# Tuning a minibinder against a nucleotidyltransferase domain-containing protein

The target was a nucleotidyltransferase domain-containing protein from unclassified Candidatus Omnitrophota.

Target sequence: MHKAGLEVKEIIEAYKEALRTLGINVERVILYGSYSKGNQREDSDIDLIIISEDFQKMNLRERLEILGIAAVRIMEPVEAKGYTPEEIQMAQDASFLKEILATGIGV

Starting binder sequence: SAEERFFRRAERILGLIERQFADYLRERAAARPQSPDPEEFRRDDRADERFERRLQRLRRVERRLGGGEGAFDLQRAMRREAA

All structures and binding effects described here came from computation, not measurement.

## Round 1: Ile13Met

Ile13, in the binder's first helix, nestled against target residues Val72, Met75, Glu76 and Pro77. Compared with the starting design, Ile13Met produced looser predicted binding. The variant could not be placed reliably on the target, but a long, flexible methionine may have fitted less well than compact, branched isoleucine. Ile13 stayed.

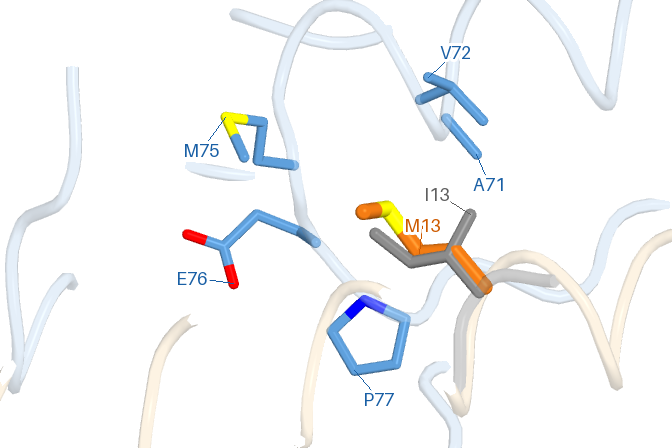
Ile13Met, with the old side chain in gray, the new one in orange, and target Ala71, Val72, Met75, Glu76 and Pro77 in blue. The close-ups each come from a single predicted structure, whose polar contacts are dashed; the discussion ignores those that don't recur across predictions.

## Round 2: Phe6Leu

Phe6, earlier in the same helix, rested on target Met75. Phe6Leu left the design a stronger binder in the prediction. Leucine only grazed Met75, while binder Gln75 gained contact with that methionine and binder Ala47 with target Arg61. The smaller side chain may have let the other helices settle closer. This variant became the best design so far.

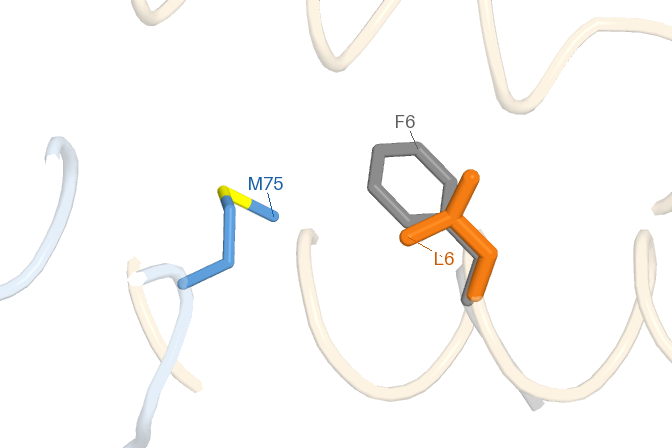
Phe6Leu beside target Met75.

## Round 3: Gln20Ser

First-helix Gln20 touched target Leu64 and Glu79 and hydrogen-bonded to the target backbone at Ala80. When Gln20Ser went into the binder, predicted affinity fell. Serine kept only a faint contact with Leu64, probably being too short to reach the target's strand. The mutation was dropped.

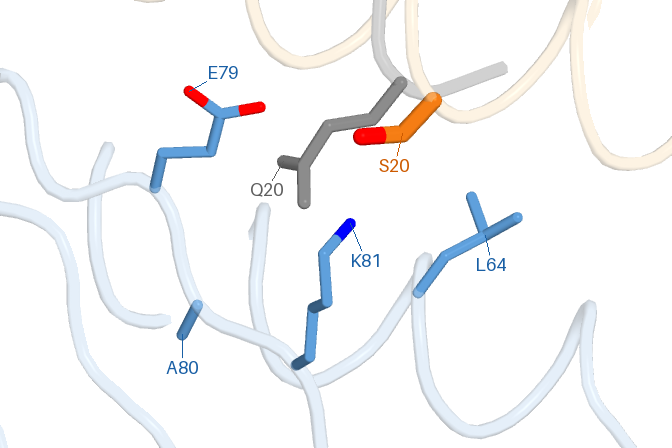
Gln20Ser with target Leu64, Glu79, Ala80 and Lys81.

## Round 4: Ala47Pro

Ala47, in the binder's second helix, lay against target Arg61. Ala47Pro was assessed, and the binder was predicted to underperform the best design so far by a wide margin. No dependable bound structure emerged. Proline lacks the backbone hydrogen that helical bonding requires, so it probably distorted the helix. Alanine was retained.

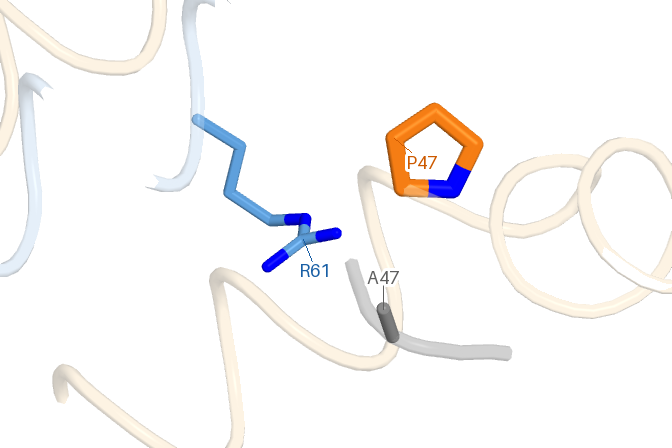
Ala47Pro near target Arg61, with the variant laid onto the earlier design's pose.

## Round 5: Ala10Ser

Ala10, in the first helix, just brushed target Met75. Compared with the best design so far, Ala10Ser produced about equivalent predicted binding. Serine made the same marginal contact, suggesting that its hydroxyl had little to offer there. It was not carried forward.

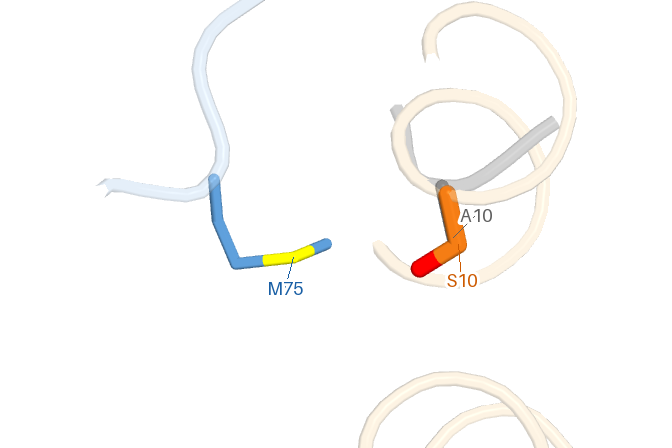
Ala10Ser beside target Met75.

## Round 6: Ile13Asn

Binder Ile13 sat against target Val72, Met75, Glu76 and Pro77. Ile13Asn left the design a far weaker predicted binder, with no trustworthy placement on the target. Polar asparagine probably suited this largely nonpolar patch poorly. Together with round 1, this suggested that both shape and hydrophobicity mattered, and isoleucine remained.

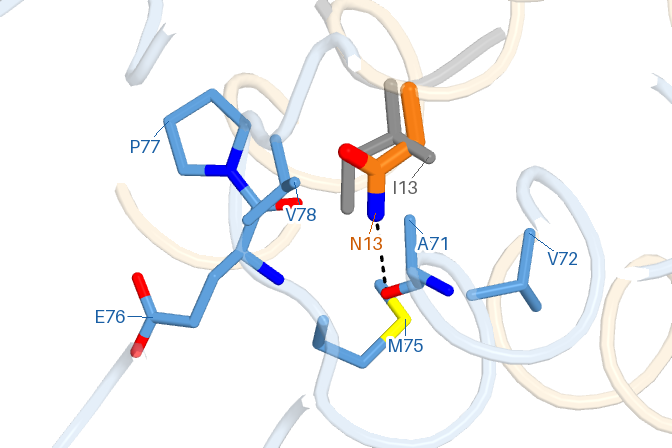
Ile13Asn among target Ala71, Val72, Met75, Glu76, Pro77 and Val78.

## Round 7: Glu18Trp and Ala47Pro

First-helix Glu18 had no consistent target contact, while second-helix Ala47 touched target Arg61. When Glu18Trp and Ala47Pro went in together, predicted affinity fell steeply. The bound arrangement was uncertain. Proline alone had been enough for a large loss in round 4, so tryptophan evidently failed to rescue it, though its own effect remained unknown. Both were discarded.

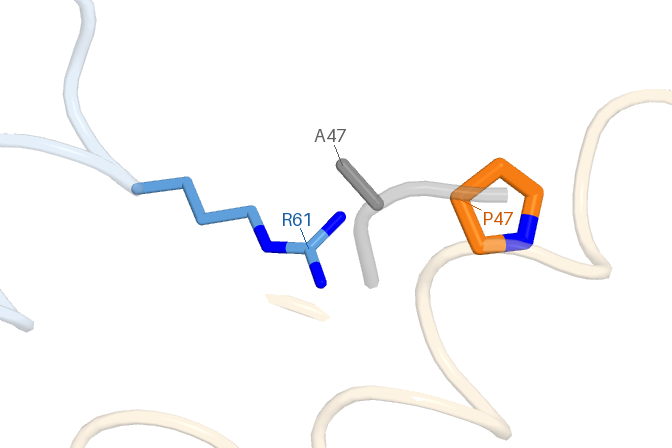
Ala47Pro beside target Arg61.

## Round 8: Leu16Ile and Asp44Gln

First-helix Leu16 contacted target Asp45, Pro77 and Glu79, and second-helix Asp44 skimmed target Asn59. With Leu16Ile and Asp44Gln, the binder was predicted to outperform the best design so far.

Ile16 kept leucine's partners and added target Val78, while Gln44 lightly touched target Arg61. Binder Arg9 gained target Pro77, and binder Ile13 lost target Val72. Isoleucine's branching may have fitted the strand better, or a neutral residue at binder position 44 may have helped, but neither mutation was tested alone. Both were carried forward.

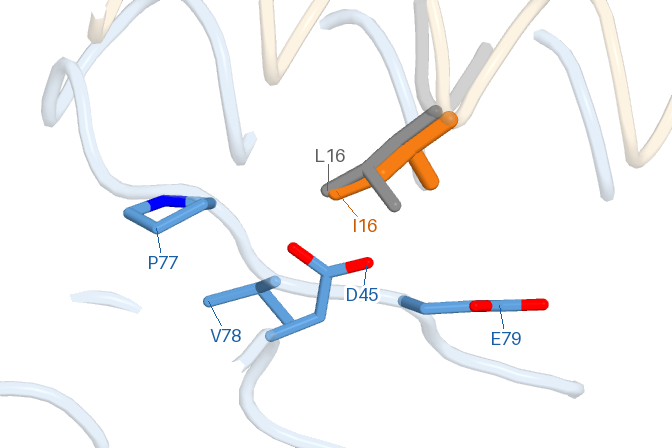
Leu16Ile with target Asp45, Pro77, Val78 and Glu79.

## Round 9: Gln75Tyr

Gln75, in the binder's third helix, leaned on the target's Met75. Gln75Tyr left the design about as good a binder in the prediction. Tyrosine met the same methionine, and binder Ile13 picked up target Ala71. The ring apparently offered little beyond what glutamine supplied, and glutamine stayed.

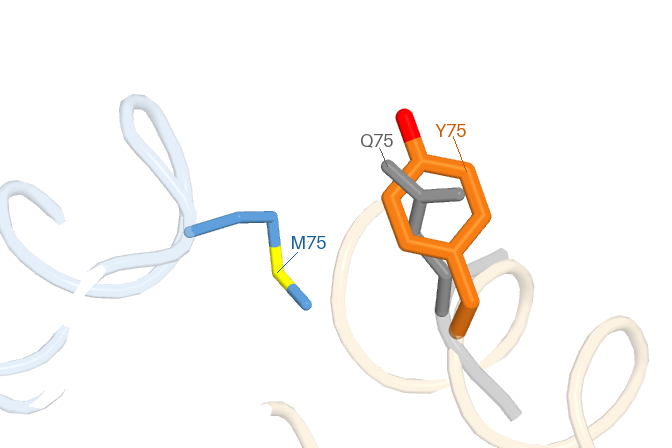
Gln75Tyr beside target Met75.

## Round 10: Tyr24Glu and Arg54Tyr

First-helix Tyr24 lay against target Leu60 and Arg61, and second-helix Arg54 formed a salt bridge with target Glu65. When Tyr24Glu and Arg54Tyr were introduced, computed affinity dropped sharply.

Glu24 touched target Leu60 and Leu64 and paired with Arg61, while Tyr54 traded the Glu65 bridge for contact with target Ile69. Binder Ile13 gained target Ala71 and Val72, but binder Arg28 came close to the like-charged target Arg61. That repulsion, the missing ring at position 24 or the lost bridge may have outweighed the gains. The two effects could not be separated, and neither mutation was kept.

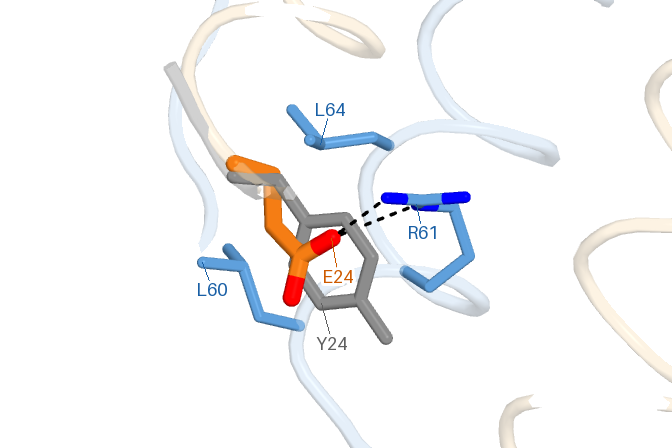
Tyr24Glu with target Leu60, Arg61 and Leu64.

## Round 11: Arg12Tyr

First-helix Arg12 hydrogen-bonded to the target backbone at Asp43 and Ser44, formed a salt bridge with target Asp45, and touched target Asp43 and Pro77. Against the best design so far, Arg12Tyr produced much looser predicted binding.

Tyrosine still touched Pro77 and hydrogen-bonded to Asp45 and the Asp43 backbone, but the salt bridge and Ser44 bond vanished. Binder Arg9 and Ile16 also lost target Pro77 and Val78, respectively. This acidic loop probably favored arginine's positive charge and multiple hydrogen-bond donors. Arg12 was retained.

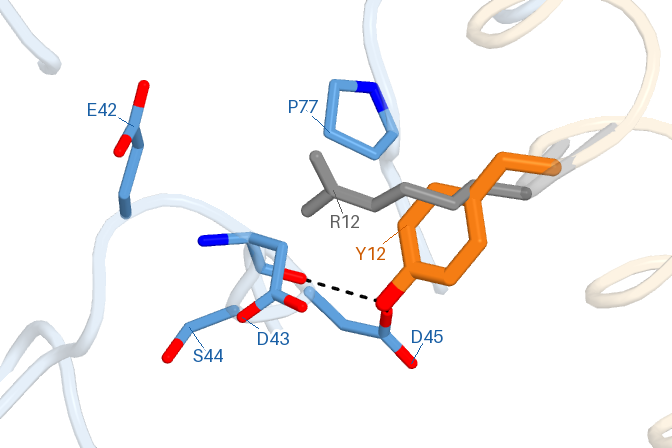
Arg12Tyr with target Glu42, Asp43, Ser44, Asp45 and Pro77.

## Round 12: Ile16Val and Ile17Ser

In the first helix, Ile16 contacted target Asp45, Pro77, Val78 and Glu79, and Ile17 covered target Gly68. Ile16Val with Ile17Ser left a much weaker predicted binder. Its position on the target was too uncertain to read contacts from. Shrinking neighboring side chains and making one polar plausibly removed hydrophobic packing, though neither mutation could be blamed alone. Both isoleucines stayed.

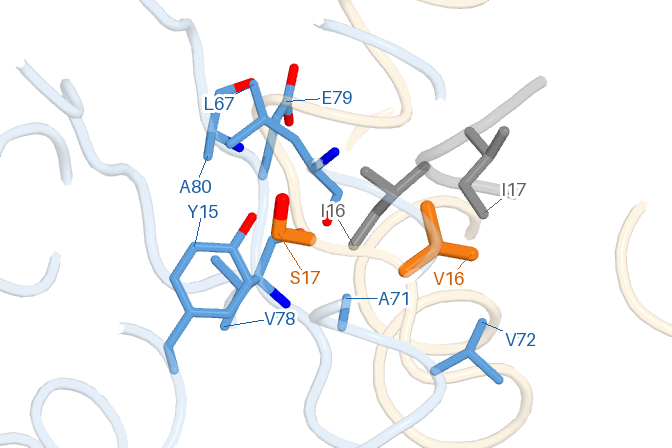
Ile16Val and Ile17Ser laid onto the earlier design's pose, with target residues including Leu67, Ala71, Val72, Val78 and Glu79.

## Round 13: Asp48Ala

Second-helix Asp48 formed a salt bridge with target Arg61. When Asp48Ala went into the binder, predicted affinity roughly held.

Alanine hardly reached Arg61, and the bridge from binder Arg54 to target Glu65 also disappeared. Meanwhile, binder Ile13 gained target Val72, binder Met78 gained target Met75, and the backbone of binder Ala82 hydrogen-bonded to target Arg73. These gains may have compensated, or the bridges may have contributed little. The mutation was not adopted.

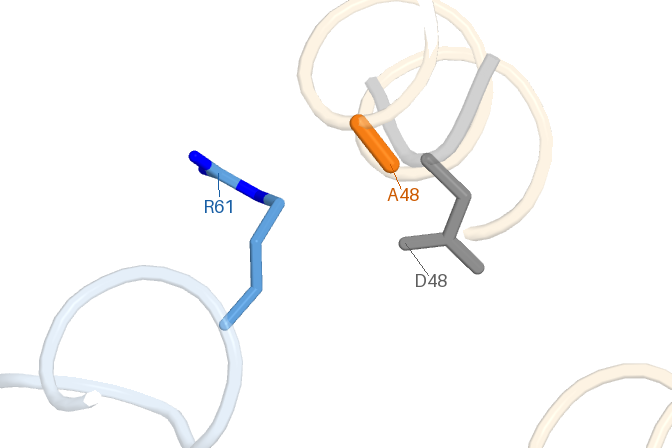
Asp48Ala beside target Arg61.

## Round 14: Ala82Leu

Ala82, near the end of the third helix, touched target Ile69. Ala82Leu was assessed, and the binder outperformed the best design so far in predicted binding. Leucine kept the Ile69 contact, and binder Ile13 gained target Ala71. The larger side chain probably buried more nonpolar surface on the target's helix. It was carried forward.

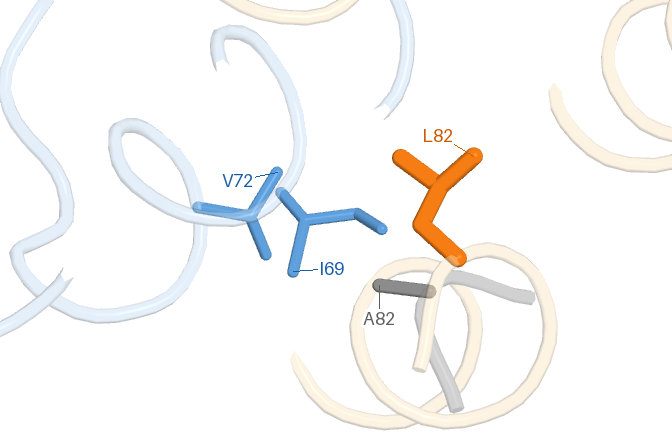
Ala82Leu with target Ile69 and Val72.

## Round 15: Ile16Arg

Binder Ile16 lay across target Asp45, Pro77, Val78 and Glu79. Compared with the best design so far, Ile16Arg produced looser modelled binding. Arginine formed a salt bridge with Asp45 and still touched Glu79, but lost Pro77 and Val78. Despite the nearby acids, nonpolar packing seemed worth more here than another charge pair. Ile16 remained.

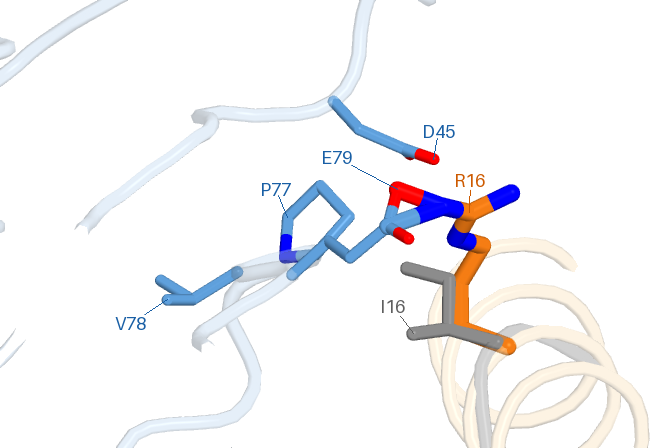
Ile16Arg with target Asp45, Pro77, Val78 and Glu79.

## Round 16: Asp48Asn and Arg79Phe

Second-helix Asp48 paired with target Arg61, while third-helix Arg79 only grazed target Val72 and Arg73. Asp48Asn with Arg79Phe left the design a roughly equal binder in the prediction.

Asn48 hydrogen-bonded to Arg61, and Phe79 settled against target Ile69, Val72 and Arg73. However, binder Arg9 lost target Met75, and binder Tyr24 lost target Leu64. Gains and losses may have cancelled, and neither mutation was kept.

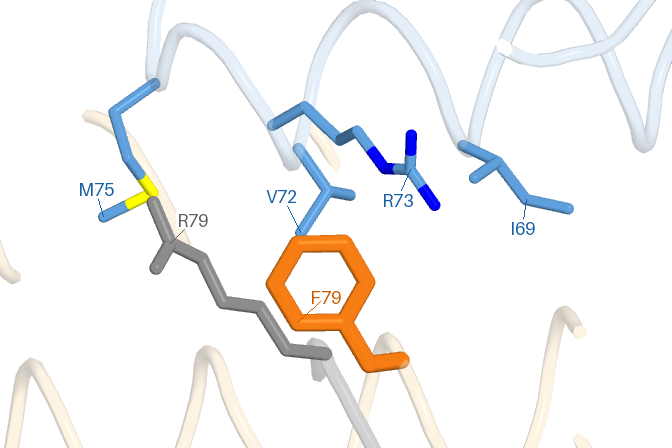
Arg79Phe with target Ile69, Val72, Arg73 and Met75.

## What the target wants from a binder

The best design overall came from round 14 and carried Phe6Leu, Leu16Ile, Asp44Gln and Ala82Leu. Its predicted binding was far better than that of the starting design, and its interface was modelled with confidence.

Final binder sequence: SAEERLFRRAERILGIIERQFADYLRERAAARPQSPDPEEFRRQDRADERFERRLQRLRRVERRLGGGEGAFDLQRAMRRELA

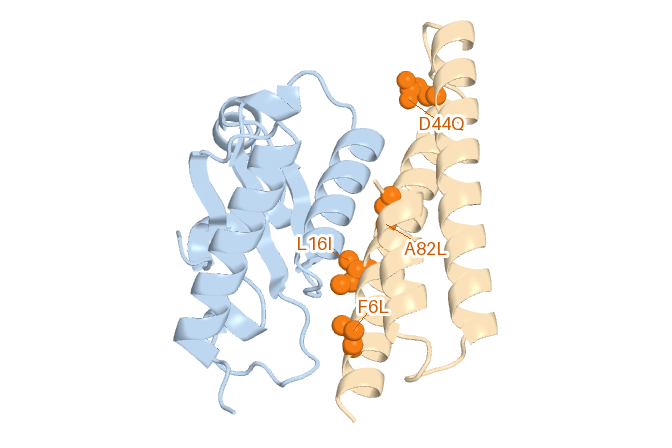
The final complex, with the target in pale blue, the binder in pale orange, and side chains that differ from the start as orange spheres.

The predictions favored an interface carried mainly by the binder's first helix. They preferred arginine at position 12 for the target's acidic Asp43–Asp45 loop, and branched hydrophobic residues at 13 and 16 for the surface around target Val72, Met75, Pro77 and Val78. At binder position 20, they favored glutamine, long enough to hydrogen-bond to the target's Ala80 backbone. Binder Ile17 over target Gly68, and binder Tyr24 against target Leu60, Arg61 and Leu64, also looked worth keeping, though each was changed only alongside another residue.

Around that core, the predictions favored leucines at binder positions 6 and 82, facing target Met75 and Ile69. Binder Gln44 hydrogen-bonded to target Asn59 and Arg61 in the final model, though its separate contribution was unknown. Binder positions 10, 48, 75 and, in a paired change, 79 tolerated the mutations tried.

The predictions argued against proline at binder position 47, methionine or asparagine at 13, a short side chain at 20, losing the arginine at 12, and trading the nonpolar packing at 16 for a salt bridge.